Designing an antibody Fv against an archaeal DUF424 family protein

This site asks an antibody to bind a mostly polar surface, where acidic and basic side chains and exposed loop backbone surround a few leucines and isoleucines. Covering the nonpolar parts also strips water from nearby polar groups, which then need new partners. The target is a DUF424 family protein from a Candidatus Woesearchaeota archaeon. All structures and binding outcomes here are computed predictions, and none has been measured in an experiment.

Target sequence: MIYVKLHQSEHSEILAVCDEELIGKTFTEEDKEIKVSKEFFQGELLSEEDTIKILKDCTNANIIGKKAINCALDAAIISKENIFSCGGIVHAQYYSLK

Starting Fv: VH: QVQLQQSGADLVRPGASVKLSCTASGFTITEFLIHWVKQRPEQGLEWIGRIQPYYGETKYAPKFQDKATLTADTSSNTAYLQLSSLTSEDTAVYYCGRGFSINSWGQGTTLTVSS VL: DIVMTQSQKLMSTSVGDRVSITCKASQIVSRFLAWYQQKPGQSPKPLIYLASNRQTGVPDRFTGSGSGTDFTLTINNVQSDDLADYFCLQNYEYPLTFGAGTKLELK

Predicted complex (target, then binder):
């Protein structure tokens, strides 16, 4: 299962997507840090199939974790060169604009 | 203050084409999917299609595949719905809307196709 | 195409009542269901997305529930301002499809 939270603002619509088991954790590597905060990531708990569906139509996304990244790859919104690592955890950001 | 401002009411003859506009203020259209919806009293709300304005990528309902063309002009922050070969069945109110679940709507454009 | 059925076309109520408006999908749509309110001469107003999440500014007397095929919009303590048409929308599969609507009117 994957946490998916839709953040709607006046200026943008952002999906926060992370593997269920990563919620609330922090990962560090030298001077880099990724926080999987509950406030930003803990939304709806979706299957991988349903996560792929919502990602296909998103315009902006923050994606953390191996399962979530595989969903984003299957949704074709990111490619391998967009995937980064920090503290053993893979992540990506997708923006439809540049 | 987020707004989708649609073009004014239009009266057109059968067989013609029309291009309806939807201009965003308070946000940049490339940040959102833009949807178009048709409303008639007897038929309710019908989803026409949507565009991703940055890439120009579109999806259409099969019913509208040969009727509607969605475009966007990022420099004017405007999305367009073009309807071709108009008939009386195209008389309706047309809405644009933005976002995953169409979470902000324009005011609508009334299109009348005269007999 | 996924058919969204709102079996009650018209519902009569009184101020202060609790009403439930139902929407049934012809196949599974998971949680990909939104609700809208529409008053005569106005565009639809978004109420609920992803089955149960309220849009910003929507009073908490509006609640959405359900998953899969069966969905409910519940309005607690109905106000006169709530008298309108209510539509569901599925956004699980293209083409997106709306229910035919339920009109809520005062007794």
């Amino acid at each position: 299962m994957i946490y998916v939270k839709l953040h709607q603002s006046e200026h943008s619509e952002i999906l926060a997507v992370c593997d269920e088991e990563l919620i609330g954790k922090t990962f560090t590597e030298e001077d880099k840090e990724i926080k999987v905060s509950k406030e930003f990531f803990q939304g709806e708990l979706l299957s991988e199939e349903d996560t792929i569906k919502i990602l296909k139509d998103c315009t902006n996304a923050n994606i953390i974790g191996k399962k979530a990244i595989n969903c984003a790859l299957d949704a074709a919104i990111i490619s391998k060169e967009n995937i980064f690592s920090c503290g053993g955890i893979v992540h990506a950001q997708y923006y439809s604009l540049k | 203050q987020v707004q989708l401002q649609q073009s004014g009411a239009d009266l057109v003859r059968p067989g013609a084409s029309v291009k309806l506009s939807c201009t965003a203020s308070g946000f940049t259209i490339t940040e959102f999917l833009i949807h178009w919806v048709k409303q008639r009293p007897e038929q309710g709300l019908e989803w026409i299609g949507r565009i991703q304005p940055y890439y120009g990528e579109t999806k259409y309902a099969p019913k509208f595949q040969d009727k509607a063309t969605l475009t966007a002009d990022t420099s004017s922050n405007t999305a367009y719905l073009q309807l071709s070969s108009l008939t009386s069945e195209d008389t309706a109110v047309y809405y644009c809307g933005r976002g995953f679940s169409i979470n902000s709507w324009g005011q609508g454009t009334t299109l009348t196709v005269s007999s | 195409d996924i058919v969204m059925t709102q079996s009650q076309k018209l519902m009569s109520t009184s101020v202060g009542d609790r009403v439930s408006i139902t929407c049934k999908a012809s196949q599974i749509v998971s949680r990909f269901l939104a609700w809208y309110q529409q008053k005569p001469g106005q565009s639809p107003k978004p109420l609920i997305y992803l089955a149960s999440n309220r849009q910003t500014g929507v009073p908490d007397r509006f609640t959405g529930s359900g998953s899969g095929t069966d969905f409910t919009l519940t309005i607690n303590n109905v106000q006169s301002d709530d008298l309108a048409d209510y539509f569901c929308l599925q956004n699980y599969e293209y083409p997106l499809t709306f229910g035919a609507g339920t009109k809520l009117e005062l007794k």

Residues are numbered sequentially along each chain, not by an antibody numbering scheme. Each design is made from, and compared with, the template, meaning the best design so far.

Design 1. Heavy G99H puts a ring on a CDR-H3 glycine that only grazes target E13. Predicted binding is greatly reduced. The variant has no reliable pose from which to read contacts, but histidine may be too bulky here or may disturb the loop's shape. The starting Fv remains the template.

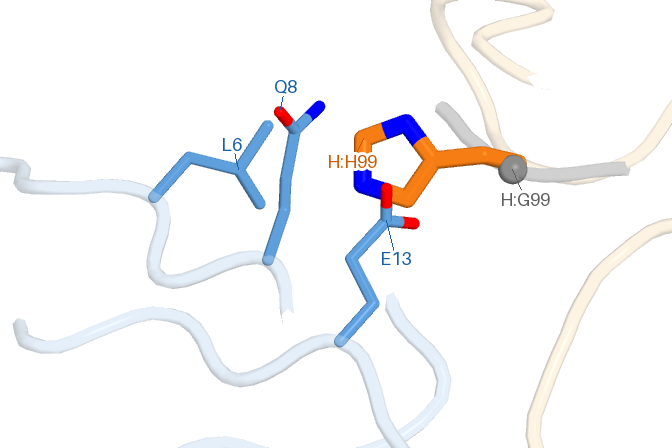
Heavy G99H laid onto the template's pose near target L6, Q8 and E13, with the old side chain gray, the new one orange and target residues blue. Dashes in these pictures mark polar contacts in a single prediction; the text goes by what most predictions agree on, which may be fewer bonds.

Design 2. Heavy Y54I + light S30H changes a CDR-H2 tyrosine lying against target S96 and L97, and a CDR-L1 serine hydrogen-bonded to target D50. The pair greatly reduces predicted binding and is dropped. Light H30 keeps the bond and also packs on D50. Heavy I54 merely brushes target S96 and K98, and heavy Y55 loses its packing on S96. The fit at the target's C-terminus may suffer, but neither mutation can be blamed alone.

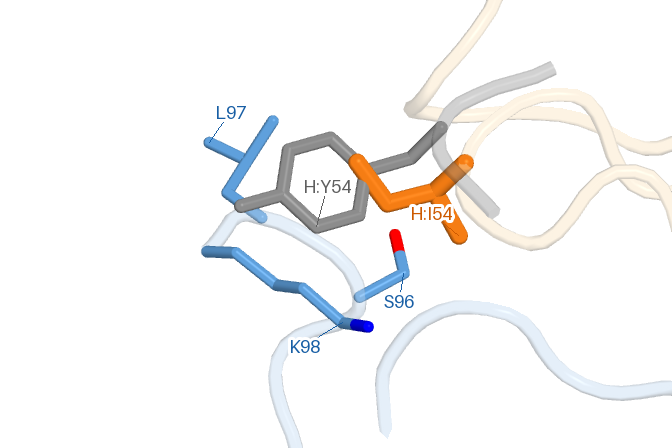
Heavy Y54I with target S96, L97 and K98.

Design 3. Heavy F100Y adds a hydroxyl to the CDR-H3 ring that rests on target L6 and I54, at a residue whose backbone bonds to target E13. Predicted binding is essentially unchanged, so the template stays. Tyrosine keeps these contacts and also packs on target D57, while light Y94 stops doing so. The ring probably does the work, with little gained from the hydroxyl.

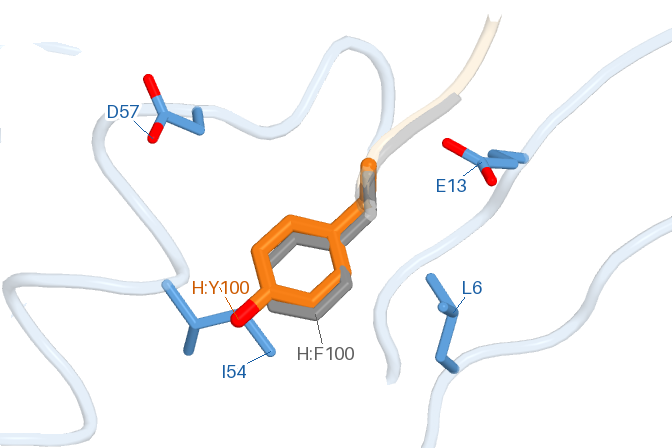
Heavy F100Y with target L6, E13, I54 and D57.

Design 4. Light R31N replaces a CDR-L1 arginine that packs on target E44 and forms a salt bridge with it. This leaves predicted binding about the same, and arginine is retained. Asparagine hydrogen-bonds to E44 instead, suggesting that a neutral donor serves this carboxylate about as well as a positive charge.

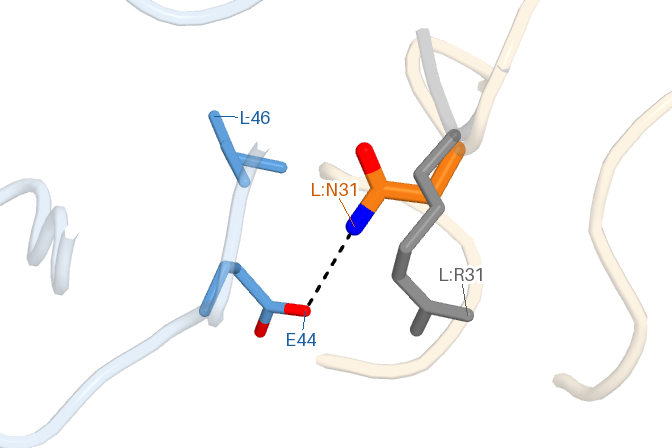
Light R31N with target E44 and L46.

Design 5. Light R31W exchanges the same partner of target E44 for a large aromatic residue. Predicted binding is sharply reduced, and the mutation is discarded. Tryptophan packs on target L46 instead of engaging E44, and light N53 loses its hydrogen bond to E44 too. The new nonpolar contact apparently cannot make up for depriving the carboxylate of these partners.

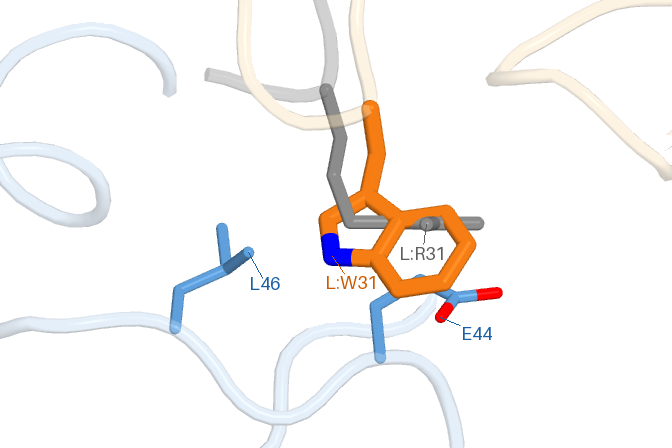
Light R31W with target E44 and L46.

Design 6. Heavy Y55N shrinks a CDR-H2 tyrosine that packs on target S96 and hydrogen-bonds to its backbone. Predicted binding is improved, and this becomes the template. Asparagine makes no lasting contact with the target, and light Y94 loses its packing on target D57. The contacts do not explain the gain, although the ring may have been awkward to accommodate beside the target's C-terminus.

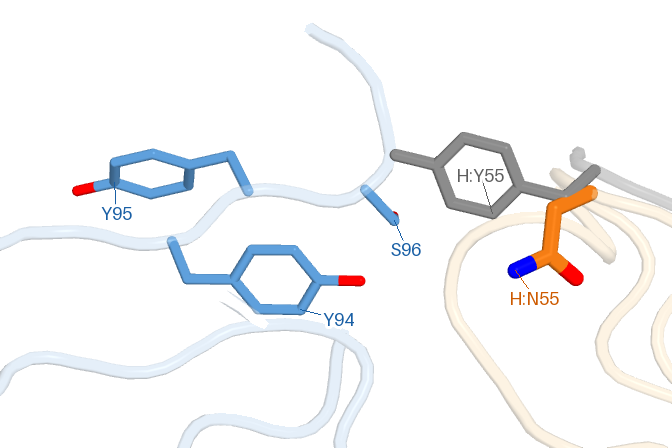
Heavy Y55N with target Y94, Y95 and S96.

Design 7. Heavy G99T gives a small branched side chain to the glycine that skims target E13. The result is a large reduction in predicted binding, so glycine stays. Threonine packs on E13, but neighboring heavy F100 loses both its backbone bond to E13 and its packing on target L6. Heavy E31 also loses its bond to target N60. Taken with the histidine result, this suggests that CDR-H3 needs glycine's small size or backbone freedom to seat F100.

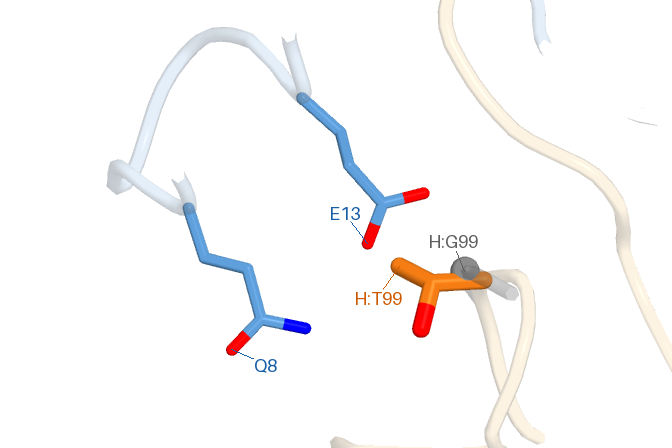
Heavy G99T with target Q8 and E13.

Design 8. Heavy Q52K + light L96H alters a CDR-H2 glutamine in faint contact with target K56 through T59, and a CDR-L3 leucine with no persistent target contact. Together they improve predicted binding, and both enter the template. Heavy K52 hydrogen-bonds to the backbone of target K56 and C58 and to target Y94, while light H96 just reaches target D57. Heavy R50 gains a bond to the K56 backbone, and heavy L33 packs on target T59. Lysine's reach and charge plausibly suit the exposed carbonyls at this helix end, but its contribution cannot be separated from the histidine's.

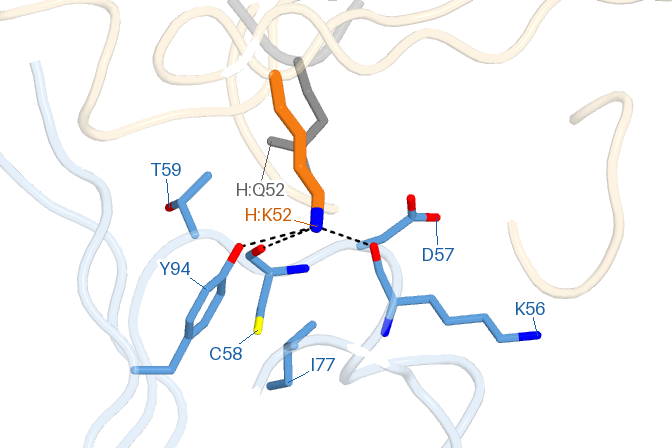
Heavy Q52K with target K56, D57, C58, T59, I77 and Y94.

Design 9. Light R31N, now on the updated template, again replaces the arginine salt-bridged to target E44. Predicted binding is practically unchanged, and the mutation is not adopted. Asparagine once more hydrogen-bonds to E44, supporting the view that a polar partner matters here more than charge.

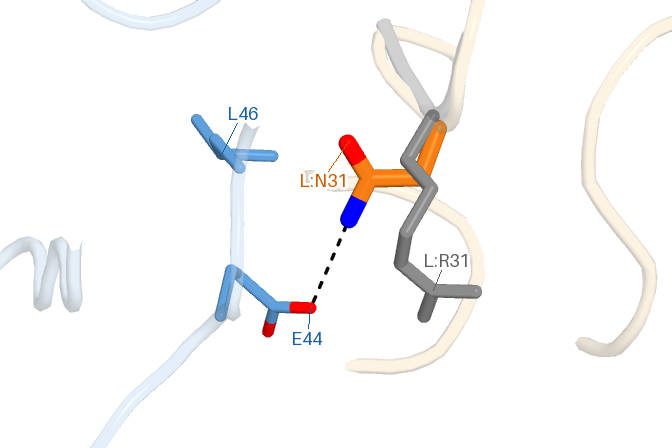
Light R31N on the updated template, with target E44 and L46.

Design 10. Heavy F32Y + heavy N103D changes a CDR-H1 ring packed on target H11, S12 and E13, and a CDR-H3 asparagine that hydrogen-bonds to E13 in the template. Predicted binding is reduced, and neither is kept. Heavy Y32 preserves the packing and adds bonds to the backbone of target S9, E10 and S12. However, heavy D103 places a negative charge beside E13, and light E93 loses a salt bridge with target K53. Repulsion is a likely cause, though the pairing hides what tyrosine would do alone.

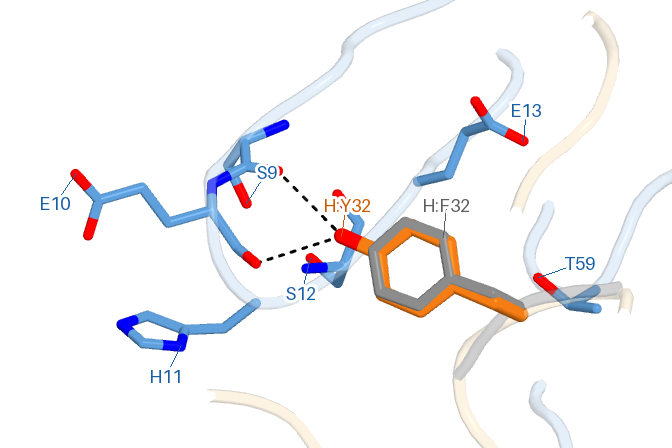
Heavy F32Y with target S9, E10, H11, S12, E13 and T59.

Design 11. Heavy T30N swaps a CDR-H1 threonine that packs on target K98 and bonds through its backbone to target S96. There is no appreciable change in predicted binding, and the template stands. Asparagine keeps the backbone bond but not the packing, while heavy Y54 now touches target T59 and light L50 touches target I54. The threonine side chain itself seems to contribute little.

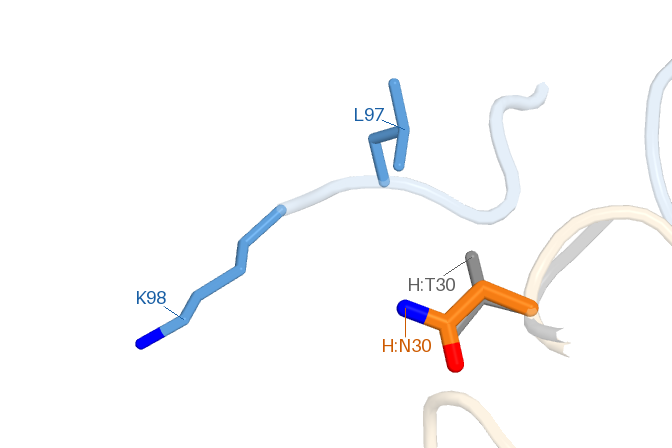
Heavy T30N with target L97 and K98.

Design 12. Heavy G26R + heavy R98F replaces a CDR-H1 glycine at the edge of target E10 and a CDR-H3 arginine bonded to the E10 backbone. With both in place, predicted binding is reduced, so they are set aside. Heavy R26 bonds to target H11 through its backbone, which requires no arginine side chain. Heavy F98 makes no stable target contact, and heavy V2 comes away from E10. Losing a donor to this loop may be the cost, but the mutations are not tested separately.

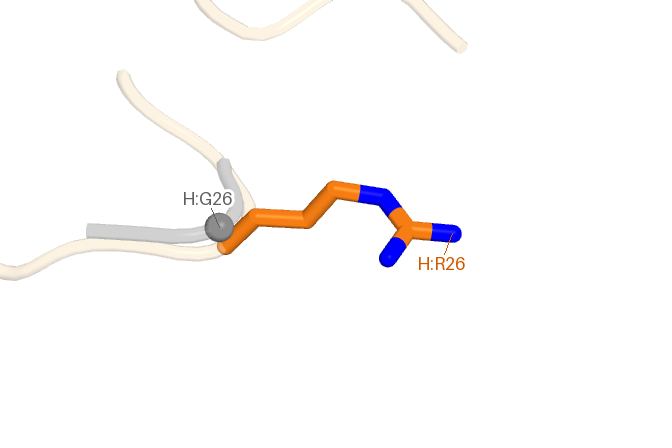
Heavy G26R, with no target residue close enough to be drawn.

Design 13. Heavy E31D + light Q55N shortens a CDR-H1 glutamate bonded to target N60 and, through its backbone, to target T59, along with a CDR-L2 glutamine that lightly touches target Q8. Predicted binding stays about level, and the template is unaltered. Heavy D31 keeps the T59 bond but loses N60, and light N55 still grazes Q8. The bond to N60 therefore looks dispensable.

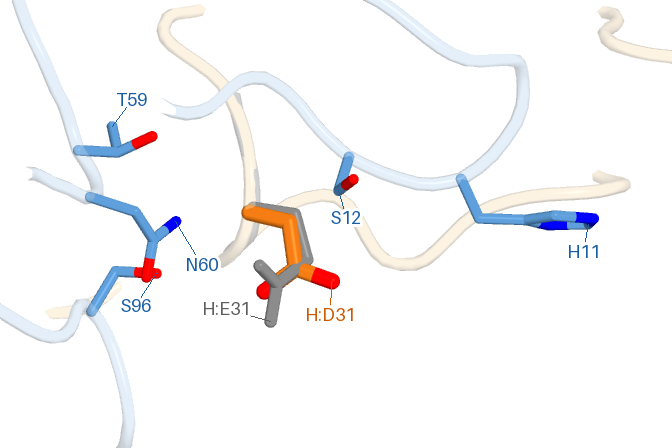
Heavy E31D with target H11, S12, T59, N60 and S96.

Design 14. Heavy F100R puts a flexible cation in place of the ring that now packs on target L6, I54 and D57, with its backbone bonded to target E13. Predicted binding is greatly reduced, and phenylalanine stays. Arginine keeps the backbone bond and touches I54 and D57, but it loses L6 and forms no salt bridge. Heavy R50 also lets go of the target K56 backbone. Since tyrosine is tolerated, this spot probably needs a ring across its nonpolar residues more than a charge near its acids.

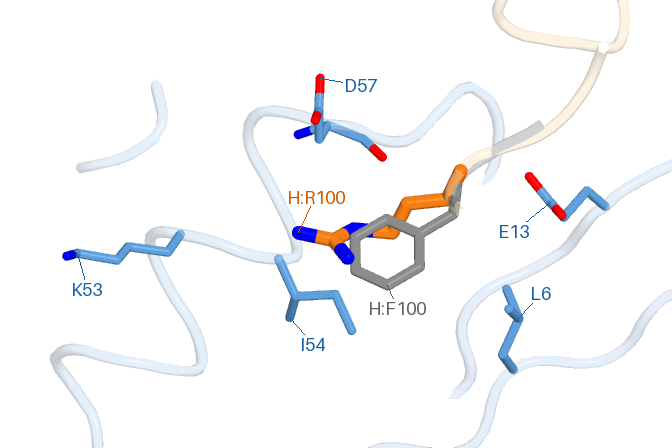
Heavy F100R with target L6, E13, K53, I54 and D57.

Design 15. Light Y49L substitutes an aliphatic side chain for a framework tyrosine lying on target L6 and Q8. The change reduces predicted binding and is not carried forward. Leucine only brushes Q8. Light N53 loses its bond to target E44, light F32 its packing on target K53, and heavy R50 its bond to target K56. Nonpolar character alone seems insufficient without the ring's reach and flat face.

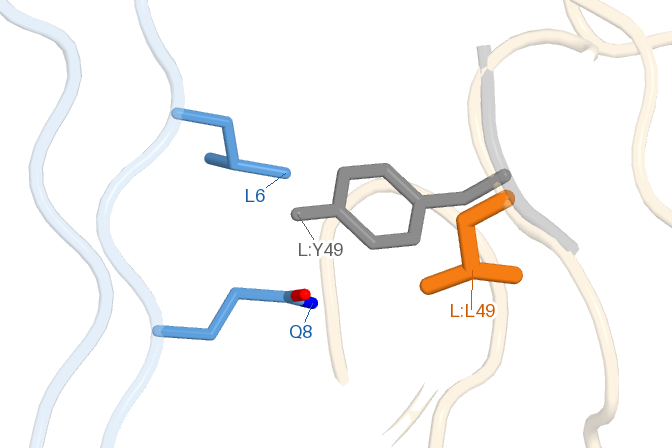
Light Y49L with target L6 and Q8.

Design 16. Light Y49N puts a small polar residue in place of that same tyrosine on target L6 and Q8. Predicted binding is reduced here too, so tyrosine remains. Asparagine makes only slight contact with either residue, although light L50 now packs on L6. Light N53 and heavy R50 lose the same bonds as with leucine, and heavy K52 loses its bond to target Y94. The tyrosine may both cover this strand and steady the wider interface.

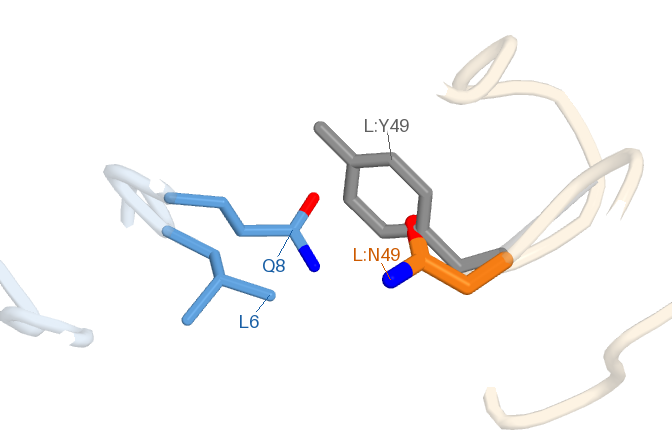
Light Y49N with target L6 and Q8.

Design 17. Heavy Y54G removes a side chain that, in the template, hydrogen-bonds to target Y94 and packs on target Y94, S96 and L97. Predicted binding is improved, and the mutation is kept. Heavy G54 forms a backbone-to-backbone bond with target K98, and heavy N55 forms one with S96. Heavy K52 gains packing on S96 and heavy T30 on L97, while T30 loses its bond to S96 and heavy E31 its bond to target N60. Glycine probably lets CDR-H2 pair directly with the target's C-terminal backbone, which the branched isoleucine of design 2 may not allow.

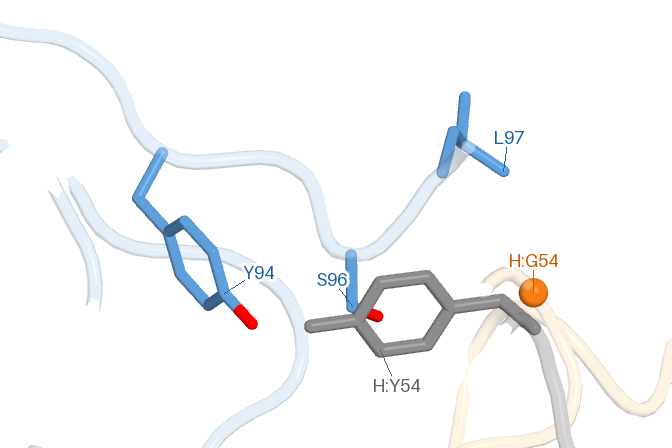
Heavy Y54G with target Y94, S96 and L97.

Design 17 is the best overall, carrying heavy Q52K + heavy Y54G + heavy Y55N + light L96H. Its predicted binding is greatly improved over the starting Fv, and its interface is modelled with confidence.

Final Fv: VH: QVQLQQSGADLVRPGASVKLSCTASGFTITEFLIHWVKQRPEQGLEWIGRIKPGNGETKYAPKFQDKATLTADTSSNTAYLQLSSLTSEDTAVYYCGRGFSINSWGQGTTLTVSS VL: DIVMTQSQKLMSTSVGDRVSITCKASQIVSRFLAWYQQKPGQSPKPLIYLASNRQTGVPDRFTGSGSGTDFTLTINNVQSDDLADYFCLQNYEYPHTFGAGTKLELK

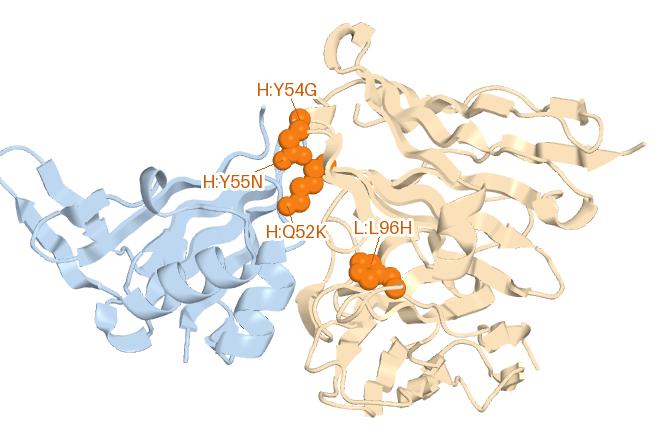
The final complex, with the target pale blue, the Fv pale orange and side chains that differ from the start as orange spheres.

The predictions favor aromatic rings over the target's nonpolar patch: phenylalanine or tyrosine at heavy 100, on target L6 and I54, and tyrosine at light 49, on target L6 and Q8. They favor glycine at heavy 99, and small residues at heavy 54 and 55, where glycine and asparagine pair with the target's C-terminal backbone. Lysine at heavy 52 and histidine at light 96 are favored as a pair, joining heavy R50 and light Y94 around target K56 to C58. Target E44 is served by either arginine or asparagine at light 31.

The predictions weigh against a side chain at heavy 99, arginine at heavy 100, tryptophan at light 31, and leucine or asparagine at light 49. Less certainly, because the evidence comes from paired mutations, they discourage an acid at heavy 103 beside target E13 and the loss of heavy R98 from the target's E10 loop.